Reading a nanobody interface with an HPr domain-containing protein

The starting design is a 126-residue nanobody that lays its CDR3 loop along a strand of its target, an HPr domain-containing protein from Fictibacillus, with CDR2 resting close by. All structures here, and the effect of every swap, are computed rather than measured.

Target sequence: MKTYCFLQEKMNSRTISKLVHKANEFEECQIYFEFDNCQMNAKSMLSMSKLSGMAGLCCITAQGQDQQDALEGIREICAGKLV

Starting nanobody: EVQLLESGGGEVQPGGSLRLSCAASGFTFSNYLMSWYRQAPGKQREWVSTISRGGRTLYAESVKGRFTISRDNAKNTLYLQMSSLRAEDTAVYYCAAQLVDDGPFVMLDPEDYDYWGQGTLVTVKP

The predicted pose of the binder on its target:
């Protein structure tokens, strides 16, 4: 299950930490952030730290149990819900 | 009232070129990420290209090297220069706009766009 986003070169450690924490709530689901030649495990803080300074098309993939809920949780963090 | 009005579509021979335009009104064009999508008969709407507020461009692999997206914020207009056209490029082309904030991500699924144009038909003869 996939969703796409554009990364705006504004990634910060707080957002990376939120994504990693959310991804780790889904123990039976593999979650990746993908650029052309690079795949980052969304559950690894070290892996996801590579998003700092990146820009461009990113594909977010979830495969496993509760994959729809996993992507929805990740999308909510990425979309930065406003009141 | 917000409007996105595409133009420049038409019939072209394989290998030919077309330039699509999308005239925008009713919103602050320079605050929006702009994209082109296309839909062939009987197929799902497909992402083609995106240009950020700052002019960074992205392309679907199927059009890389052949299509060029650009924008003119002074004229509130989005462009798609298409070259080396192929039969598989035949589709209705839609321009779409999404308000972006200062966050690190902009979500690019069709449901994430605020405004859509009516489309302009591009036909590349077999």
């Amino acid at each position: 299950m996939k969703t796409y986003c554009f990364l705006q070169e504004k990634m910060n450690s707080r957002t990376i930490s939120k994504l990693v924490h959310k991804a780790n709530e889904f123990e039976e689901c593999q979650i990746y952030f993908e650029f052309d030649n690079c795949q980052m495990n969304a559950k690894s803080m070290l892996s996801m730290s590579k998003l700092s300074g990146m820009a461009g098309l990113c594909c977010i993939t979830a495969q496993g149990q509760d994959q729809q809920d996993a992507l929805e949780g990740i999308r909510e963090i990425c979309a930065g819900k406003l009141v | 009232e917000v409007q996105l009005l595409e133009s420049g579509g038409g019939e072209v021979q394989p290998g030919g070129s077309l330039r699509l335009s999308c005239a925008a009104s009713g919103f602050t064009f320079s605050n929006y990420l702009m994209s082109w999508y296309r839909q062939a008969p009987g197929k799902q709407r497909e992402w083609v290209s995106t240009i950020s507020r700052g002019g960074r461009t992205l392309y679907a692999e199927s059009v890389k090297g052949r299509f060029t997206i650009s924008r003119d914020n002074a004229k509130n207009t989005l462009y798609l220069q298409m070259s080396s056209l192929r039969a598989e490029d035949t589709a209705v082309y839609y321009c779409a706009a999404q308000l972006v904030d200062d966050g690190p991500f902009v979500m690019l699924d069709p449901e994430d766009y605020d405004y859509w144009g009516q489309g302009t038909l591009v036909t590349v003869k077999p």

Numbering is sequential along each chain, with no antibody scheme. In CDR3, binder P104, V106 and L108 form backbone hydrogen bonds with target Q8, F6 and Y4, much as neighbouring strands do in a sheet. Between them, binder F105 and M107 reach a largely nonpolar patch around target C5 and C78, while binder D109 and D112 form salt bridges with target R75. In CDR2, binder S52, R56 and L58 gather around target F6. Each candidate is built from and compared with the incumbent, the best design so far.

What does R56->L/L58->V do in CDR2?

Result: Predicted binding is improved, and both swaps are kept. Binder L56 gives up arginine's salt bridge with target E9 but lies against target F6 and A55, while the smaller V58 retains leucine's contacts. Binder R53 also no longer sits near the like charge of target K10. Nonpolar cover around F6 may be worth more than the lost bridge.

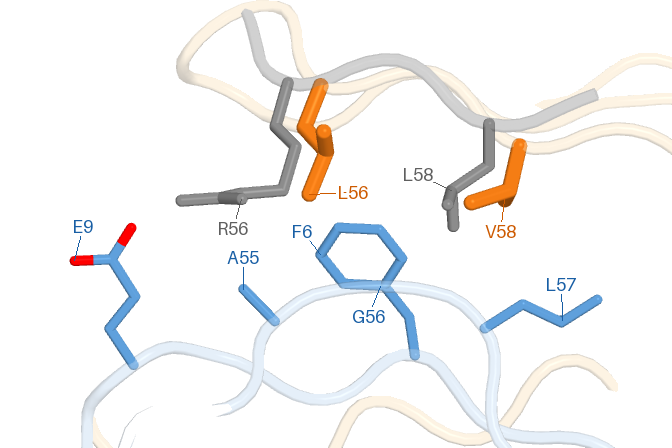
R56->L/L58->V beside target F6, E9, A55 and L57, with old side chains gray, new ones orange and target residues blue. Here and below, any dashes link polar atoms that lie close in one sampled model; only those that persist from model to model count as bonds in the text.

How does G103->R/E111->R, adding positive charge to CDR3, fare?

Result: It outperforms the incumbent in silico and replaces it. Binder R103 keeps the backbone hydrogen bond to target Q8 and now reaches target A79, bonding to its backbone. Binder position 111 trades a salt bridge with target R75 for one with target E72, while lying against R75 despite the like charge. These additions seem to outweigh binder D109 losing its links to target T3 and R75.

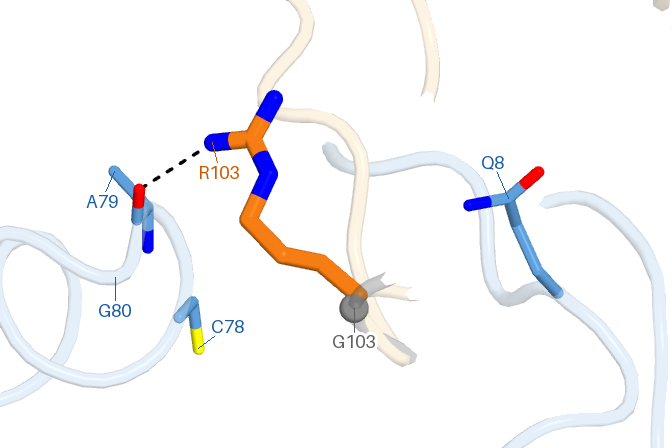
G103->R near target Q8, C78, A79 and G80.

What follows from L108->G/R111->K in the same loop?

Result: Predicted binding is sharply reduced. The candidate cannot be placed reliably, so there are no new contacts to read. Glycine removes the side chain that met target Y4 and C5 and may loosen the strand pairing, though the lysine could also contribute.

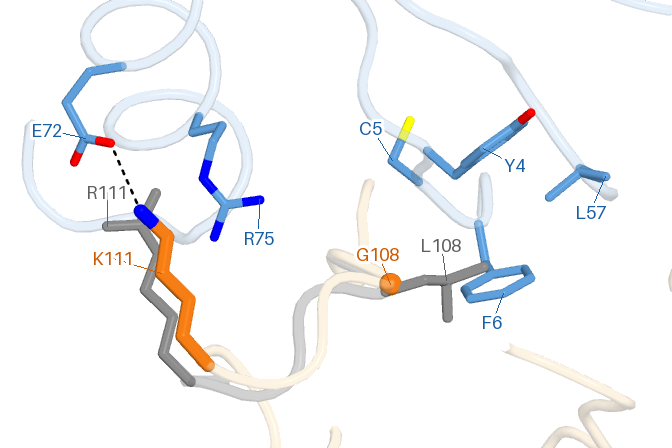
L108->G/R111->K with target Y4, C5, E72 and R75.

What about L56->N/R111->E, with a swap in each loop?

Result: The candidate underperforms by a wide margin in silico. Polar N56 only grazes target F6, and binder L33 loses its contact with that ring. Binder E111 bridges to target R75 instead of E72. Binder D109 regains its links, so restoring polar contacts does not guarantee a gain.

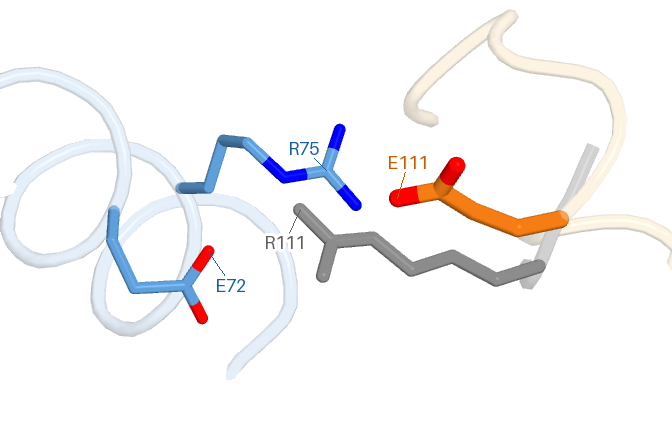
R111->E beside target E72 and R75.

How does V58->F/R111->E, with an aromatic ring in CDR2, compare?

Result: Predicted binding is greatly reduced. Binder F58 meets target F6 and G56 but not L57, binder L56 comes away from target F6 and A55, and the bridge to target E72 goes. The ring may crowd its neighbour, but its effect cannot be separated from the charge reversal.

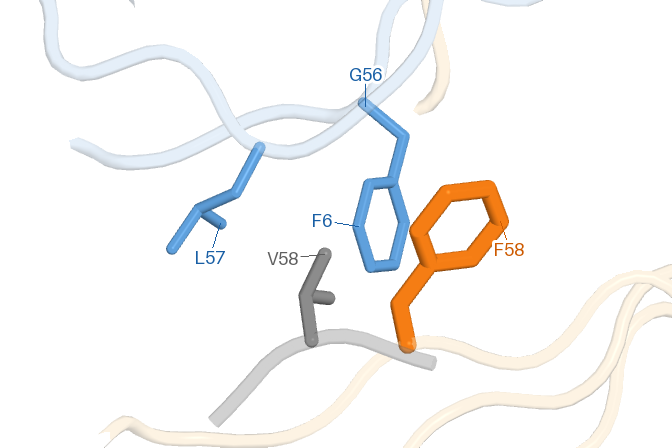
V58->F with target F6, G56 and L57.

What happens with L33->V/S52->W, in CDR1 and CDR2?

Result: It underperforms in silico. Binder W52 keeps contact with target F6 and adds a hydrogen bond to target Q8, but the shorter V33 loses F6. Binder L56 and V58 lose target A55 and G56 respectively, suggesting that the fit around F6 is disturbed.

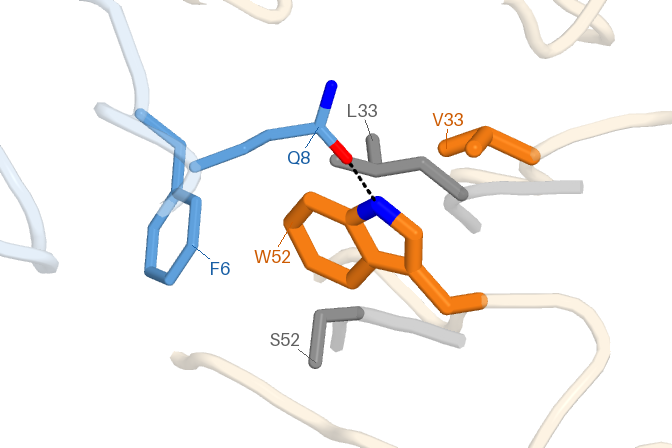
L33->V/S52->W near target F6 and Q8.

Where does L56->N/L108->Y, replacing a leucine in each loop, lead?

Result: Predicted binding is reduced. Binder Y108 preserves the backbone bond to target Y4 and extends to target F6 and L57. However, N56 has no lasting contact, and binder L33 and S52 leave F6. The tyrosine's reach apparently fails to make up for these losses.

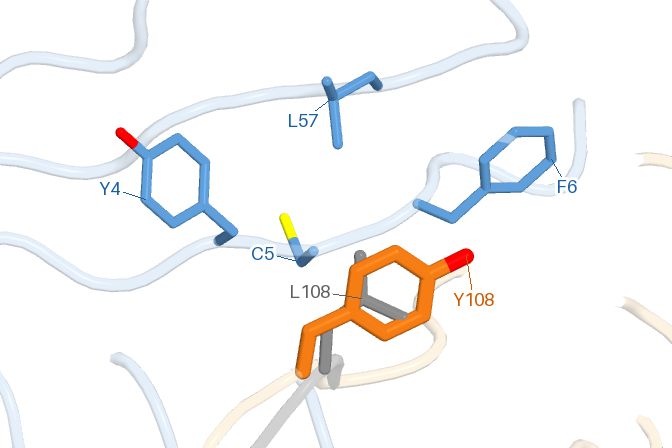
L108->Y among target Y4, C5, F6 and L57.

What do the smaller side chains of L56->S/R103->G bring?

Result: This candidate underperforms the incumbent in silico. Serine merely brushes target F6, and glycine keeps the backbone bond to target Q8 but gives up target A79. Either loss could account for the decline.

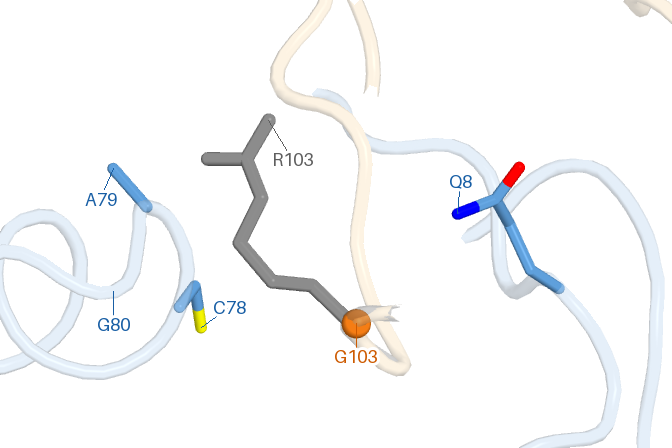
R103->G beside target Q8, C78, A79 and G80.

How does V58->N/L108->M, pairing an amide with a flexible nonpolar chain, turn out?

Result: Predicted binding is much reduced. Binder M108 keeps leucine's contacts and adds target F6 and L57, whereas N58 holds only L57, losing target F6 and G56. A polar group on this nonpolar patch is the likelier cause, though it is not tested alone.

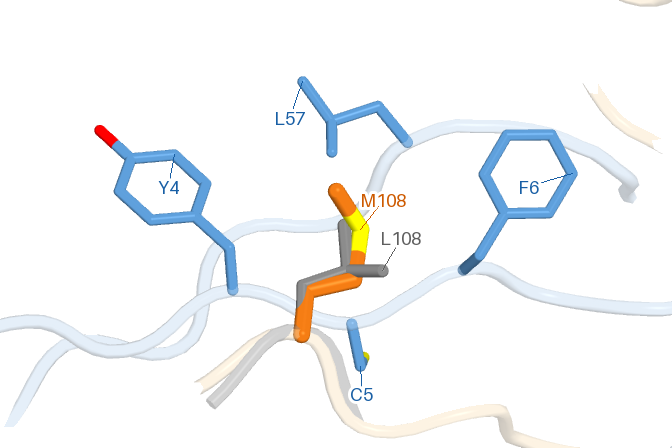
L108->M with target Y4, C5, F6 and L57.

What is the effect of V100->P/M107->F in CDR3?

Result: Predicted binding is improved, and this candidate becomes the incumbent. Where valine hardly reached target Q8, P100 rests against it and makes a backbone hydrogen bond. Binder F107 keeps target C5 and R75 and exchanges C78 and A79 for T3 and I60. Binder D109 recovers its links, although a few contacts elsewhere lapse. Proline may steady the loop while the ring fills space between strand and helix.

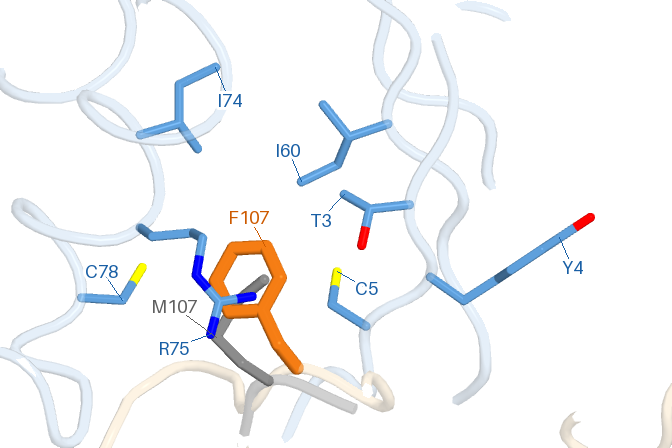
M107->F among target T3, C5, I60, R75 and C78.

What does V106->F/F107->Q do to the middle of that loop?

Result: It underperforms heavily in silico, and no dependable arrangement emerges. In the incumbent, V106 pairs with the backbone of target F6, and F107 lies against target C5 and I60. Added bulk at the first position or polarity at the second could upset this fit.

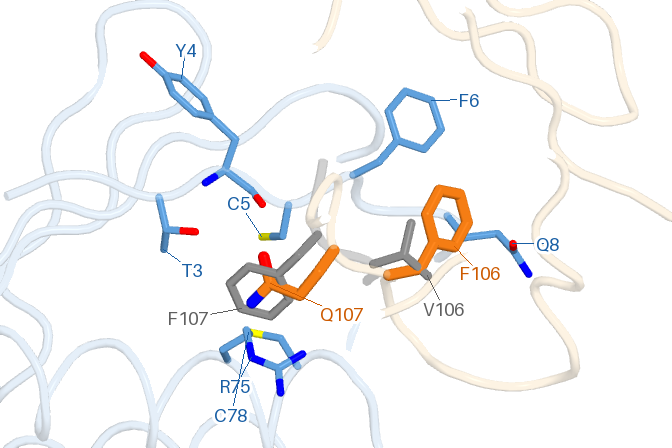
V106->F/F107->Q near target T3, C5, F6, Q8 and R75.

How about F105->R/R111->Q, which relocates a positive charge?

Result: Predicted binding is severely reduced, and the binder's placement is uncertain. Binder F105 had nestled among target C5, L7, M11, L19 and C78, where a charge would probably be costly to bury. Glutamine also cannot form the salt bridge with target E72.

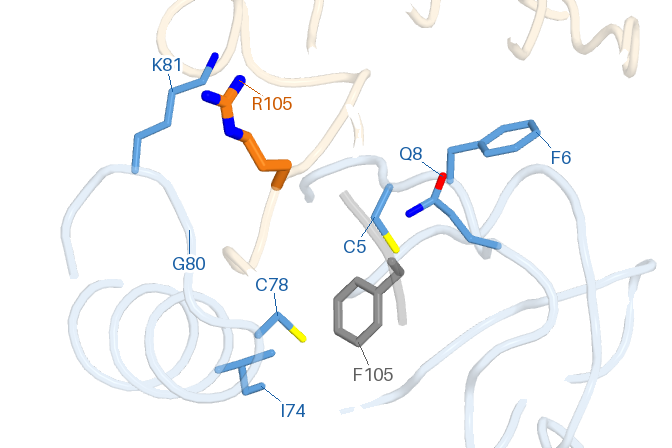
F105->R laid onto the earlier design's pose, near target C5, F6, I74 and C78.

What comes of V58->L/R111->E, restoring the starting residues at both positions?

Result: The candidate strongly underperforms in silico. Binder L58 touches target F6 and L57 but loses G56, and E111 now has no stable partner. This agrees with the earlier gains without showing which reversal matters more.

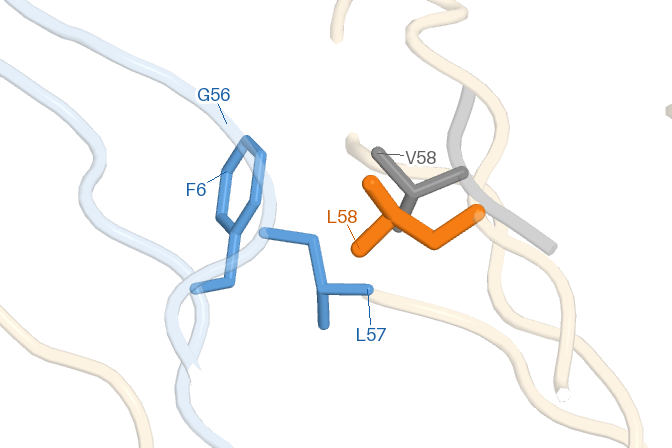
V58->L beside target F6, G56 and L57.

How do the tyrosines of R103->Y/F107->Y perform?

Result: Predicted binding is greatly reduced. Binder Y103 keeps its bond to target Q8 and lies on target A79 and G80. Binder Y107 shifts from target T3 and I60 to C78 and A79, perhaps because its hydroxyl fits poorly near I60. Binder P100 also loses its bond to Q8.

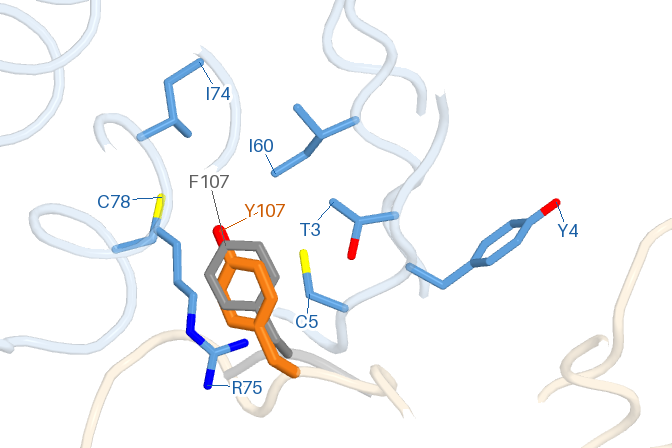
F107->Y with target T3, C5, I60, R75 and C78.

What changes with P104->N/R111->E, both in CDR3?

Result: It underperforms by a large margin in silico. Binder N104 keeps its backbone pairing and target M11 but trades target K10 and T15 for L82. Binder P100 leaves target Q8, and E111 finds no steady partner. Proline's rigidity may help shape this stretch.

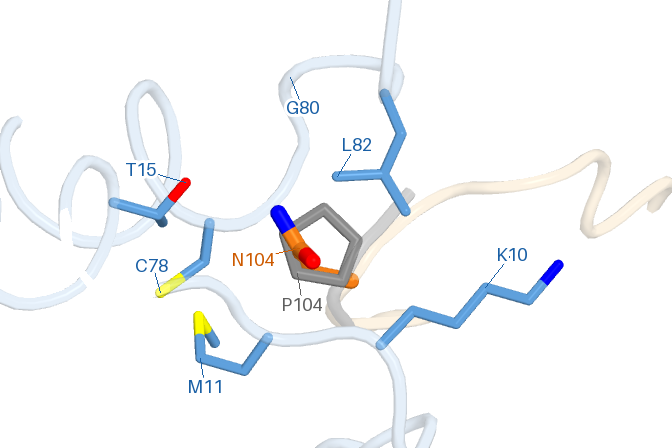
P104->N near target K10, M11, T15 and L82.

What of L108->I/D112->E, where each residue keeps its chemical class?

Result: Predicted binding is sharply reduced. Binder E112 still bridges to target R75, but I108, though touching target Y4, loses the backbone bond to it and the contacts with target C5 and F6. Branching next to the backbone may fit poorly here.

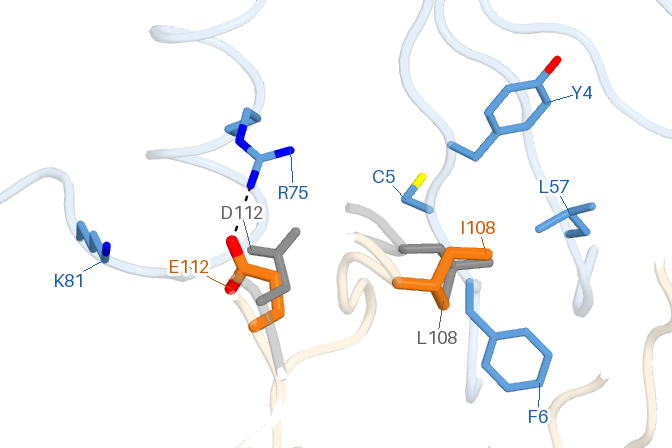
L108->I/D112->E with target Y4, C5, F6 and R75.

How do the larger rings of P104->Y/F105->W compare?

Result: The candidate underperforms badly in silico. Binder Y104 keeps its backbone pairing but leaves target K10, M11 and T15 for E9. Binder W105 stays in the nonpolar patch, exchanging target L19 for F33. Contacts made by binder L33, L56 and P100 also lapse, so the bulk may shift the wider interface.

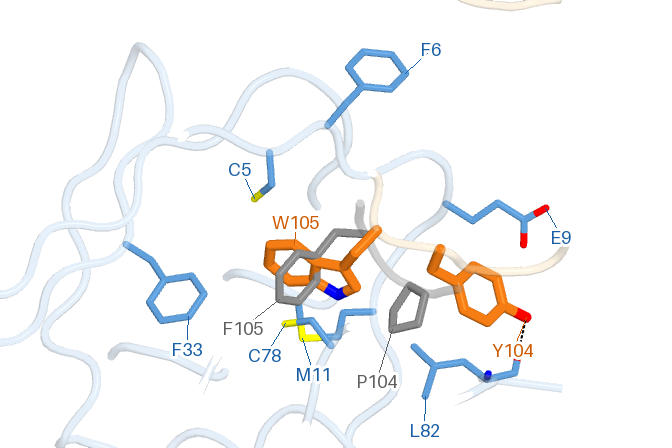
P104->Y/F105->W among target C5, E9, M11, F33 and C78.

What does F105->I/R111->E, with an aliphatic chain in place of a ring, produce?

Result: Predicted binding is reduced. Isoleucine retains most of phenylalanine's contacts but falls short of target L19, and E111 loses target E72 and R75. A smaller nonpolar residue seems to fit the patch, though its own cost is unknown.

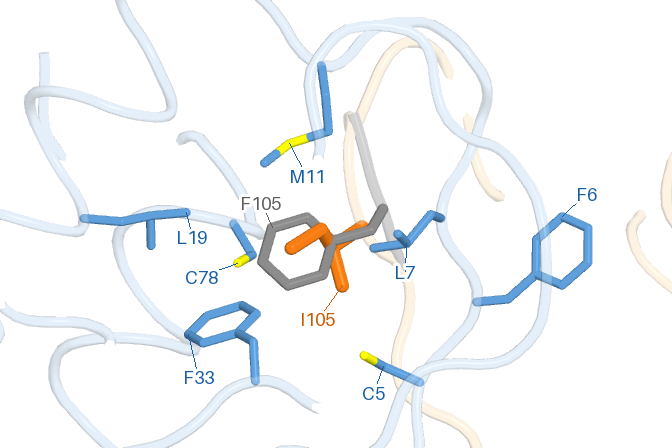
F105->I beside target C5, L7, M11, L19 and C78.

The best design overall carries R56->L/L58->V/V100->P/G103->R/M107->F/E111->R. It far outperforms the starting design in silico, and its interface is predicted with confidence.

Final nanobody: EVQLLESGGGEVQPGGSLRLSCAASGFTFSNYLMSWYRQAPGKQREWVSTISRGGLTVYAESVKGRFTISRDNAKNTLYLQMSSLRAEDTAVYYCAAQLPDDRPFVFLDPRDYDYWGQGTLVTVKP

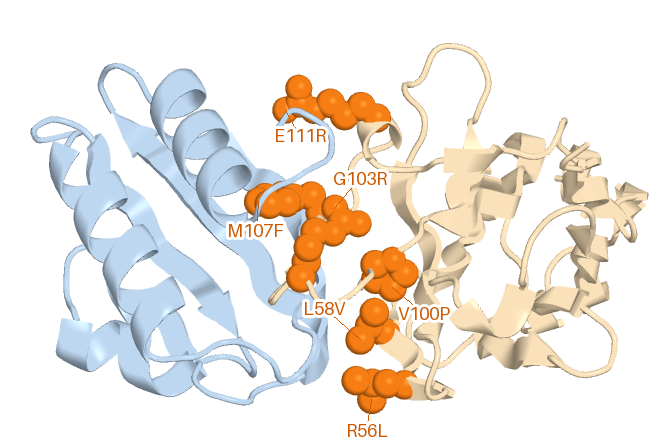
The whole final complex, with the target pale blue, the binder pale orange and side chains that differ from the start as orange spheres.

Because the swaps come in pairs, preferences at single positions remain inferences. The predictions favor a CDR3 that pairs its backbone with target Y4, F6 and Q8 through binder L108, V106 and P104, and sets phenylalanines at 105 and 107 into the nonpolar surface around target C5. They favor modest nonpolar side chains, binder L33, L56 and V58, around target F6. At the edges, they favor binder P100 and R103 beside target Q8, binder R111 facing target E72, and acidic residues near target R75. The changes to avoid are polar residues at binder 56, 58, 105 or 107, extra bulk at 52, 58 or 104 to 106, glycine or isoleucine at 108, and glutamate at 111.